Side-chain substitutions in a nanobody directed at a gluconate 2-dehydrogenase subunit 3 family protein

The target is a bacterial protein of the gluconate 2-dehydrogenase subunit 3 family.

Target sequence: MQRVFCAVVTTVVPEAAQLDAAGWTDLERIVERALADRPTSLRRGLKLFLRLIDLIAVARYARRFSALDAARRARLLAYIERAPLLLMRRGLWGLRTLAFMGYYGRPTAAREIGYRADPRGWDVRR

Starting nanobody, numbered sequentially rather than by an antibody scheme: DVQLVESGGGLVQPGGSLRLSCAASESISRYDPMAWYRQGPGEQRELVAVIFSGDVTDYADSVKGRFTISRDNAKNMVYLLMSNLRPEDTAVYYCNRFYYEPWGQGTQVTVSS

Here is the predicted structure of the unmutated complex.
Amino acid sequence: MQRVFCAVVTTVVPEAAQLDAAGWTDLERIVERALADRPTSLRRGLKLFLRLIDLIAVARYARRFSALDAARRARLLAYIERAPLLLMRRGLWGLRTLAFMGYYGRPTAAREIGYRADPRGWDVRR
Amino acid sequence: DVQLVESGGGLVQPGGSLRLSCAASESISRYDPMAWYRQGPGEQRELVAVIFSGDVTDYADSVKGRFTISRDNAKNMVYLLMSNLRPEDTAVYYCNRFYYEPWGQGTQVTVSS
């Protein structure tokens, strides 16, 4: 998993900063499984978009995205969200969706938000 | 493969409400979020709402505050409650796993006076 993606995950889901190594492994596995079942163009587009984020970070702050503090990371993603280019806004939408999928798809995520345990455990919320 | 059938569309006046339903033929993996998409006349299909494990949700800006996605895992159902409908919401609505193919027939929603 790229450092830029992990930095994006912790920017859009701040709780992810508290994940231990096992938590990040589960998140990474979920995202990789999701990408394996989708068109290859999605994986390529994701990689290119993450590189674009890094280039924007260098252009604006002279630092890679993962080297920015939380406030600057949030501001940079907000700039992309407000950008006049539809493709950039849609790319951010997709990236945020992958971050949410990876974080909230973990087996323990339901317990972290007060979710009652179920024998099926992983897809029940009451 | 899981088959998904959309229903609940129809003709409604501006400001009205509809609830769309999506019936799955079997349980959906917790790793695959469920989503509603729509395609208006002459437009590309666009993502409208997504529901993740733990009932975390996200929405396109154009529908935030007006649409609510939910699911009932015991019944293998996903819902889209649409309120304060506008003519711009007129489209065929599709339920699917996030970025999966193929698509079902969808359900037509028409918002017109």

All structures and binding outcomes described here are computational predictions, and none comes from an experiment.

1. The first step makes D58N in the binder's CDR2, where Asp58 rests against target Trp93 and Phe100 and forms a salt bridge with Arg96. In silico, affinity declines relative to the starting design, which remains the running best. The variant cannot be placed reliably on the target. Asparagine keeps the size of aspartate but not its charge, so loss of the salt bridge is the likely cost.

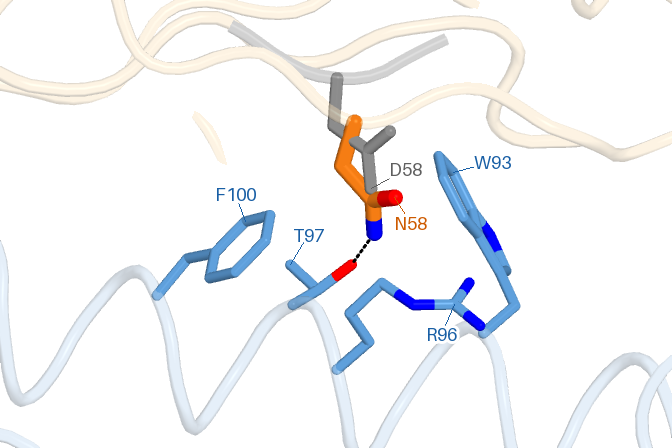
D58N beside target Trp93, Arg96, Thr97 and Phe100, with the old side chain in gray, the new one in orange and target residues in blue. Only one of the repeated predictions is pictured each time, with dashes for its possible hydrogen bonds; some don't hold up in repeat predictions, and the text doesn't count them.

2. D55Y replaces a CDR2 aspartate that has no stable contact with the target. The variant is predicted to bind more loosely than the running best and is set aside. Its binding mode is uncertain, and no lost contact explains the result, although a bulky ring may be hard to accommodate in this loop.

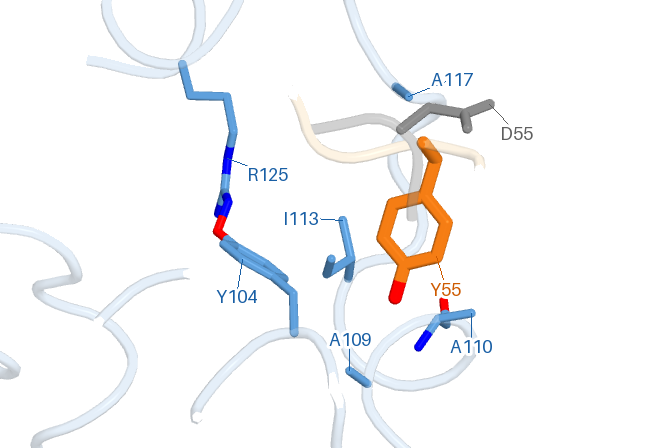
D55Y, with target Tyr104, Ile113 and Arg125 among the residues drawn.

3. R30S/D55G/D58L/F98L alters all three CDRs. Binder Arg30 grazes target Pro107, Asp55 is free, and Asp58 pairs with target Arg96. Binder Phe98 lies against target Thr97 and Met101 and makes a backbone hydrogen bond to Arg38. Predicted binding improves, and the variant becomes the running best.

Binder Leu58 now covers target Trp93, Arg96, Thr97 and Phe100, while binder Leu98 keeps the packing of its predecessor without the hydrogen bond. Ser30 has no steady partner, Gly55 brushes target Arg125, and framework Leu47 gains target Thr97. Nonpolar packing at position 58 may repay the lost salt bridge as asparagine could not, but none of the four substitutions can be credited alone.

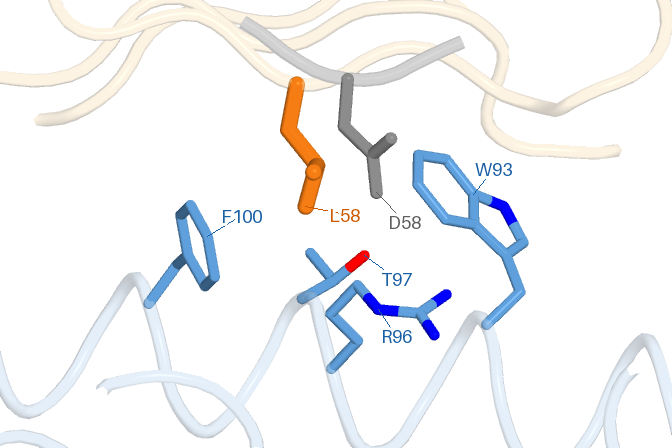
D58L among target Trp93, Arg96, Thr97 and Phe100.

4. V56S changes a CDR2 valine that sits against target Phe100 and Tyr104. In the model, it makes the binder adhere less well than the running best, so valine stays. No dependable pose emerges. A small hydroxyl side chain probably covers the two aromatic rings less effectively than the methyl groups of valine.

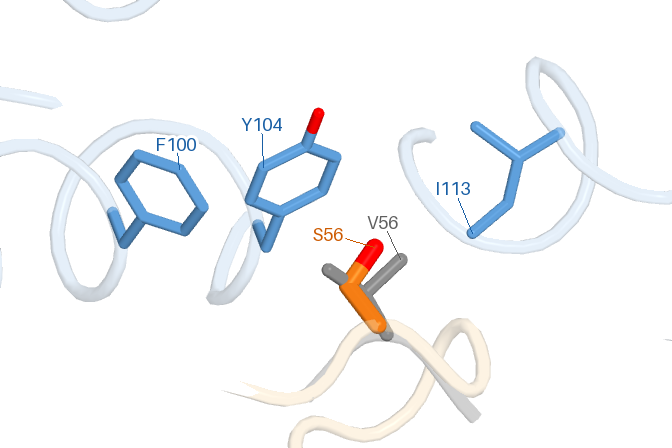
V56S laid onto the earlier design's pose, with target Phe100, Tyr104 and Ile113.

5. Y31F/P33F/L58M/Y99E replaces four contact residues. In CDR1, Tyr31 meets target Pro107 and Pro33 meets target Met101, while CDR2 Leu58 occupies the patch around target Trp93. CDR3 Tyr99 touches target Ala34, Leu98 and Met101 and hydrogen-bonds to the backbone of Gly94. Computed engagement of the target wanes sharply, and the set is discarded. The complex is poorly defined. A carboxylate on a largely nonpolar surface is one plausible cause, and a large ring in place of proline is another.

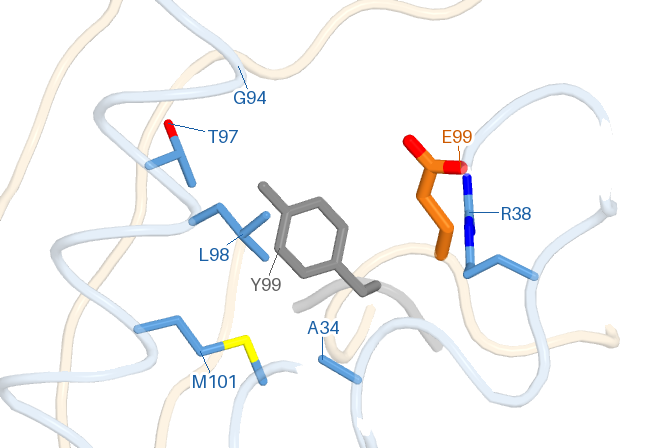
Y99E superimposed on the earlier pose, near target Ala34, Gly94, Leu98 and Met101.

6. L58Y exchanges the binder leucine that contacts target Trp93, Arg96, Thr97 and Phe100. Modelled affinity falls far below that of the running best, and leucine is retained. The variant has no trustworthy placement. Since the site accepts both aspartate and leucine, the longer, rigid tyrosine may simply exceed the available space.

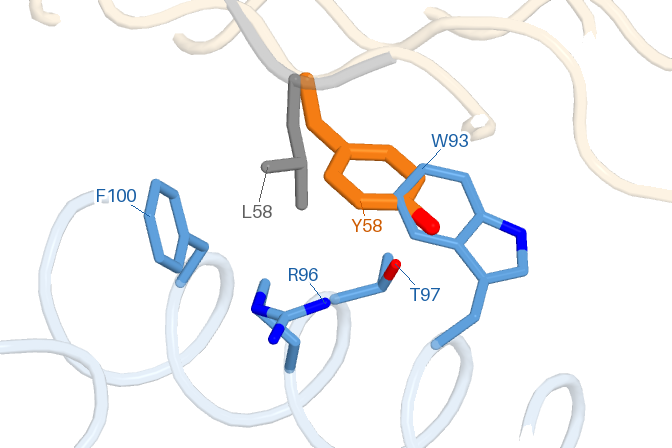
L58Y laid onto the earlier pose, with target Trp93, Arg96, Thr97 and Phe100.

7. S53Q/Y59K/L98M/Y99W spans CDR2 and CDR3. Binder Ser53 hydrogen-bonds to the backbone of target Tyr104, and Tyr59 skims target Trp93. Binder Leu98 touches target Thr97 and Met101, and Tyr99 lies over target Ala34, Leu98 and Met101. Binding is predicted to be about on par with the running best, which is kept.

In a shifted pose, Trp99 contacts target Arg38, Leu42, Thr97 and Leu98, and Met98 keeps only target Thr97. Gln53 loses the hydrogen bond, while Lys59 lightly touches target Trp93 and Gly121 to Asp123. In the framework, Gln44 gains target Leu86 and Leu47 loses target Thr97. Gains and losses may cancel, and a large aromatic at position 99 appears tolerable in this combination.

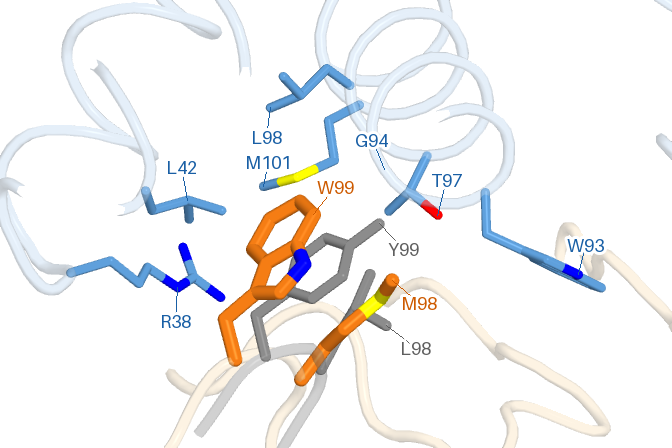
Y99W and L98M, with the old binder laid onto the new pose, near target Arg38, Leu42, Thr97 and Leu98.

8. Y31F/T57M/Y59F/Y99F removes three binder hydroxyls from tyrosines and replaces Thr57, which has no steady partner. Tyr31 touches target Pro107, Tyr59 grazes target Trp93, and Tyr99 bonds to the backbone of target Gly94. Predicted binding is greatly reduced, and none of the substitutions is kept. No clear pose is obtained. Loss of the hydrogen bond from position 99 is a reasonable suspect, though this step does not isolate it.

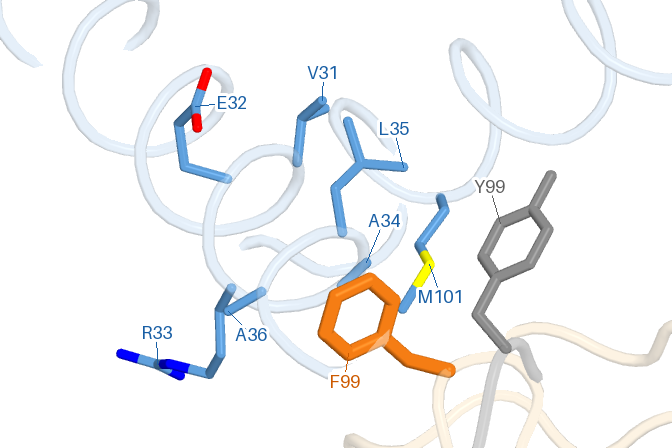
Y99F superimposed on the earlier pose, with target Val31 to Ala36 and Met101.

9. S30R/L58N/L98F/Y99L restores two starting residues and changes two other positions. Binder Ser30 is free, Leu58 covers the target's Trp93 patch, and binder Leu98 and Tyr99 share target Met101. The set renders the modelled binder much less adherent, leaving the running best unchanged. New contacts cannot be assigned. Asn58 is already unfavorable in step 1, and Leu99 lacks both ring and hydroxyl, so either may contribute.

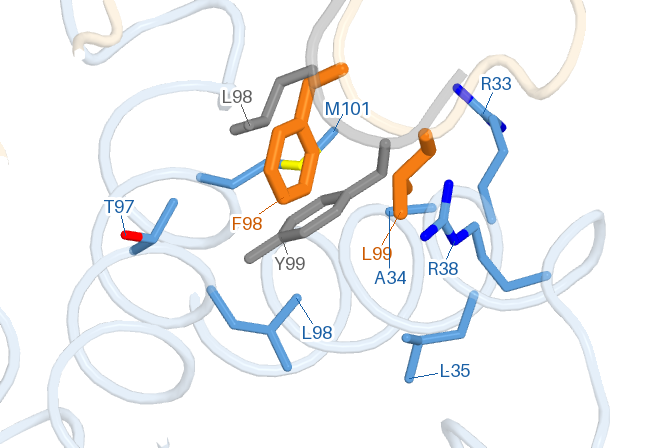
Y99L and L98F laid onto the earlier pose, near target Ala34, Arg38, Thr97 and Met101.

10. F52L alters the CDR2 phenylalanine that nestles against target Phe100, Met101 and Tyr104. Predicted engagement weakens greatly, and Phe52 stays. The variant's position is unresolved. Leucine is also hydrophobic, which suggests that these aromatic and sulfur-containing neighbors need the broad, flat face of a ring.

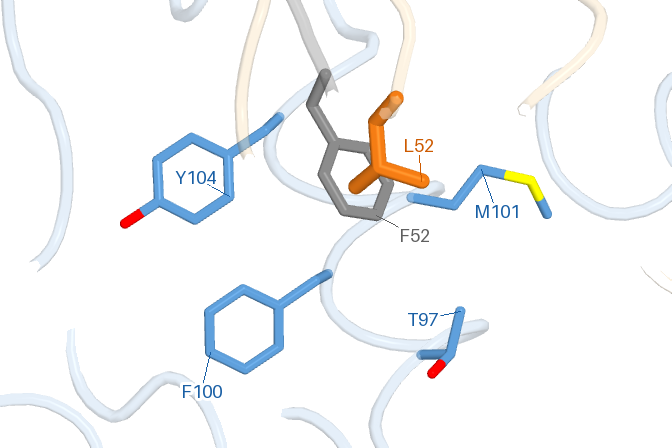
F52L beside target Thr97, Phe100, Met101 and Tyr104.

11. Y99H replaces the CDR3 tyrosine that spans target Ala34, Leu98 and Met101 and bonds to the Gly94 backbone. In silico, affinity drops steeply relative to the running best, and tyrosine is kept. There is no reliable complex to inspect. Histidine is shorter and more polar than tyrosine or tryptophan, and probably covers too little of this surface.

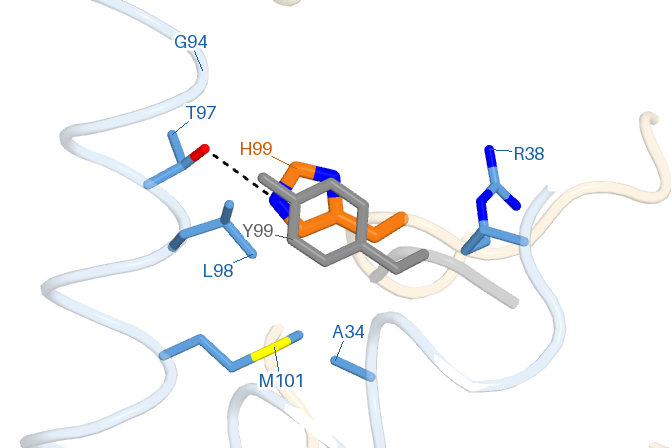
Y99H, with target Ala34, Gly94, Leu98 and Met101 among the residues drawn.

12. L98V shortens the binder's CDR3 leucine, which leans on target Thr97 and Met101. The variant is expected to bind far more loosely than the running best and is dropped. Its contacts are uncertain. Valine may fail to reach the target helix, or its branch at the β-carbon may alter the loop's conformation.

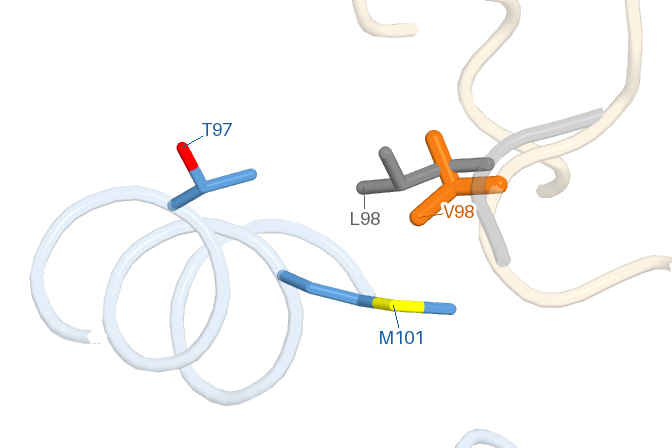
L98V superimposed on the earlier pose, with target Thr97 and Met101.

13. F52W enlarges the binder ring that faces target Phe100, Met101 and Tyr104. Computed binding is much reduced, so phenylalanine remains. The variant finds no convincing pose. Aromatic character alone seems insufficient, and the indole may be too wide for a site that fits a phenyl ring.

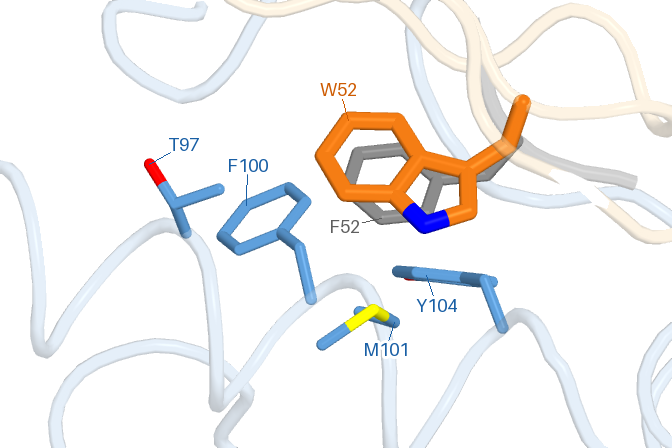
F52W beside target Thr97, Phe100, Met101 and Tyr104.

14. F52K puts a flexible, charged side chain where binder Phe52 meets the same three target residues. In the model, it leaves the binder far less able to hold the target, and it is not adopted. The bound geometry is undetermined, but lysine would give up ring packing and bring a charge into nonpolar surroundings.

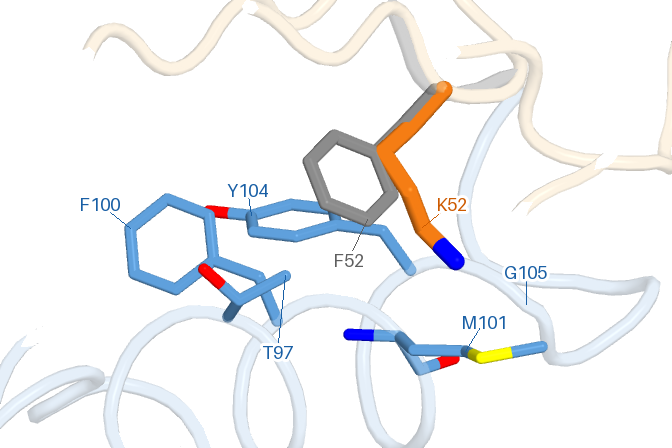
F52K laid onto the earlier pose, with target Phe100 to Arg106.

15. F52Y/Y59D/L98W/Y99I changes binder Phe52, Leu98 and Tyr99, which all touch target Met101, along with Tyr59 at the edge of target Trp93. Modelled engagement falls steeply, and the running best stands. Without a credible pose the cause cannot be assigned, although three of these positions are already sensitive to single substitutions.

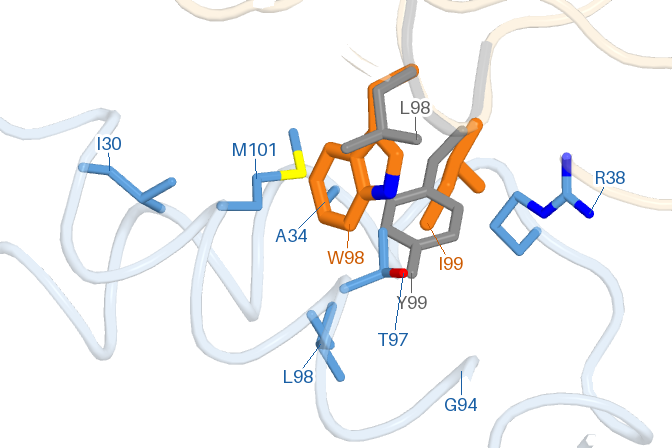
Y99I and L98W superimposed on the earlier pose, near target Ala34, Arg38, Thr97 and Met101.

16. E101A trims a CDR3 glutamate that only brushes target Pro39. In silico, affinity improves, and the variant becomes the running best. Ala101 has no stable contact, but the pose shifts and binder Tyr31 gains target Ala110. Removing a charge that lacks a partner at the rim may ease the approach of the binder, though the local contacts do not establish this.

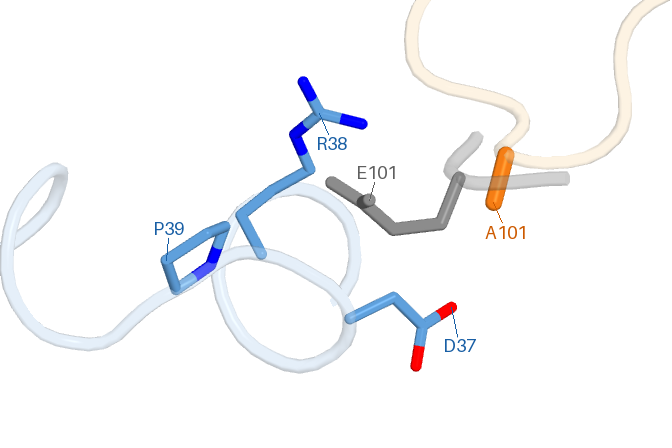
E101A near target Asp37, Arg38 and Pro39.

17. L98I swaps binder Leu98, still against target Thr97 and Met101, for its isomer. The variant is predicted to be a far looser binder than the running best, so leucine is kept. Its placement is unreliable. Isoleucine matches leucine in volume but shares the β-branch of valine, which points to branching near the backbone as the problem. Consistent with this, phenylalanine and methionine lack that branch and are accommodated in some earlier designs.

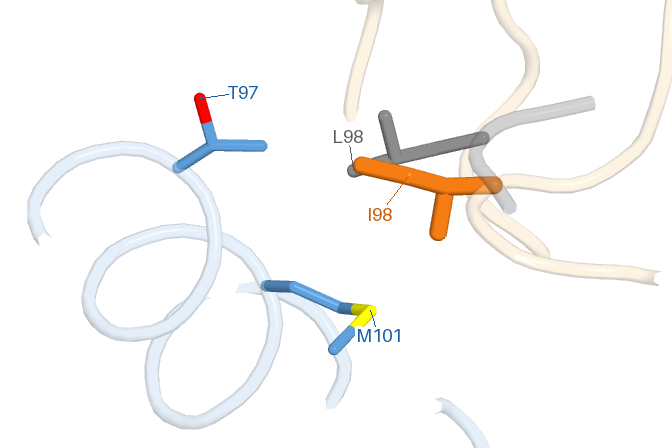
L98I beside target Thr97 and Met101.

18. G54K adds a long, cationic side chain at a CDR2 glycine that just reaches target Ile113. Predicted binding improves greatly, and the substitution joins the running best. Lys54 itself has no steady partner, but the pose shifts. Framework Glu46 forms a salt bridge with target Arg90, and binder Phe52 and Leu58 pick up contact with target Thr97. Binder Leu47 and Leu98 release that threonine, and Tyr99 leaves target Ala34. The benefit therefore seems indirect, perhaps arising from a less flexible loop or a change in overall charge.

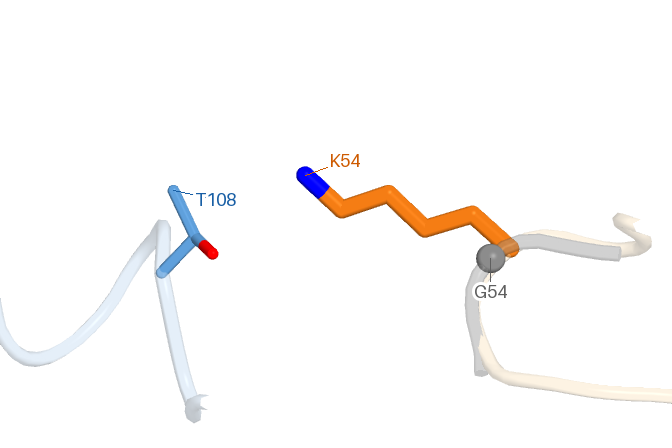
G54K with target Thr108, the old binder laid onto the new pose.

19. F52R replaces binder Phe52, which now lies against target Thr97, Phe100 and Met101. The substitution makes the modelled binder adhere far less well and is not kept. No firm pose results. Although arginine can stack on aromatic rings, its length and charge probably suit this nonpolar site poorly, as with lysine.

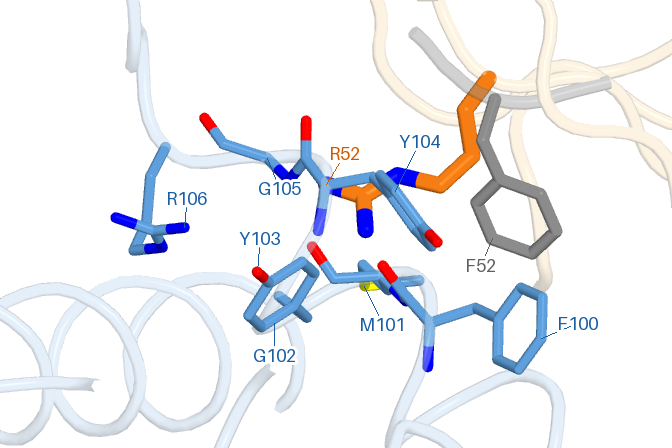
F52R laid onto the earlier pose, with target Phe100 to Arg106.

The best design overall is that of step 18, which carries R30S/G54K/D55G/D58L/F98L/E101A. It is predicted to bind far better than the starting nanobody, and its interface is modelled with confidence.

Final sequence: DVQLVESGGGLVQPGGSLRLSCAASESISSYDPMAWYRQGPGEQRELVAVIFSKGVTLYADSVKGRFTISRDNAKNMVYLLMSNLRPEDTAVYYCNRLYYAPWGQGTQVTVSS

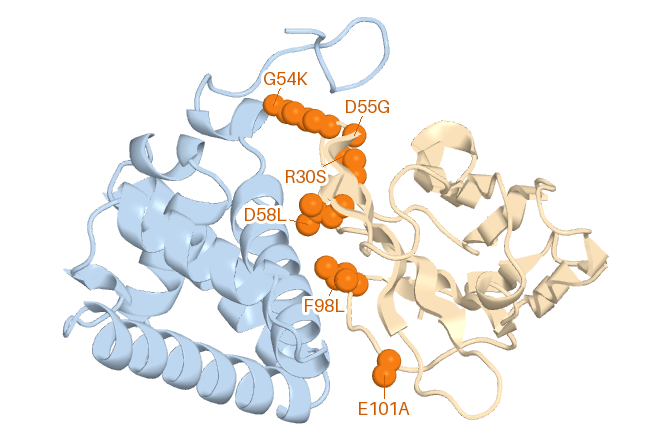
The final complex, with the target in pale blue, the binder in pale orange and side chains that differ from the start as orange spheres.

The predictions favor a binder that closely fits the largely nonpolar helical surface from target Trp93 to Tyr104. In CDR2, this means phenylalanine at 52 against target Thr97, Phe100 and Met101, valine at 56 against target Phe100 and Tyr104, and leucine at 58 across target Trp93, Arg96, Thr97 and Phe100. In CDR3, leucine at 98 meets target Met101 and makes a backbone hydrogen bond to Arg38. Binder position 99 appears to prefer a large aromatic that can donate a hydrogen bond, and its tyrosine finally contacts target Arg38, Leu42 and Leu98 and bonds to Thr97.

Around this core, binder Tyr31, Pro33, Ser53 and Tyr100 touch target Pro107, Met101, Tyr104 and Arg38, respectively. Framework Leu47 and Ala60 meet target Trp93 and Glu46 pairs with target Arg90, although binder Asp61 remains near the like-charged target Glu81.

The predictions disfavor smaller, larger or charged replacements for binder Phe52, serine at 56, asparagine or tyrosine at 58, β-branched residues at 98 and histidine at 99. Once this core is in place, they favor preserving it and adjusting its margins, where Lys54 and Ala101 each improve computed binding without a steady contact of their own.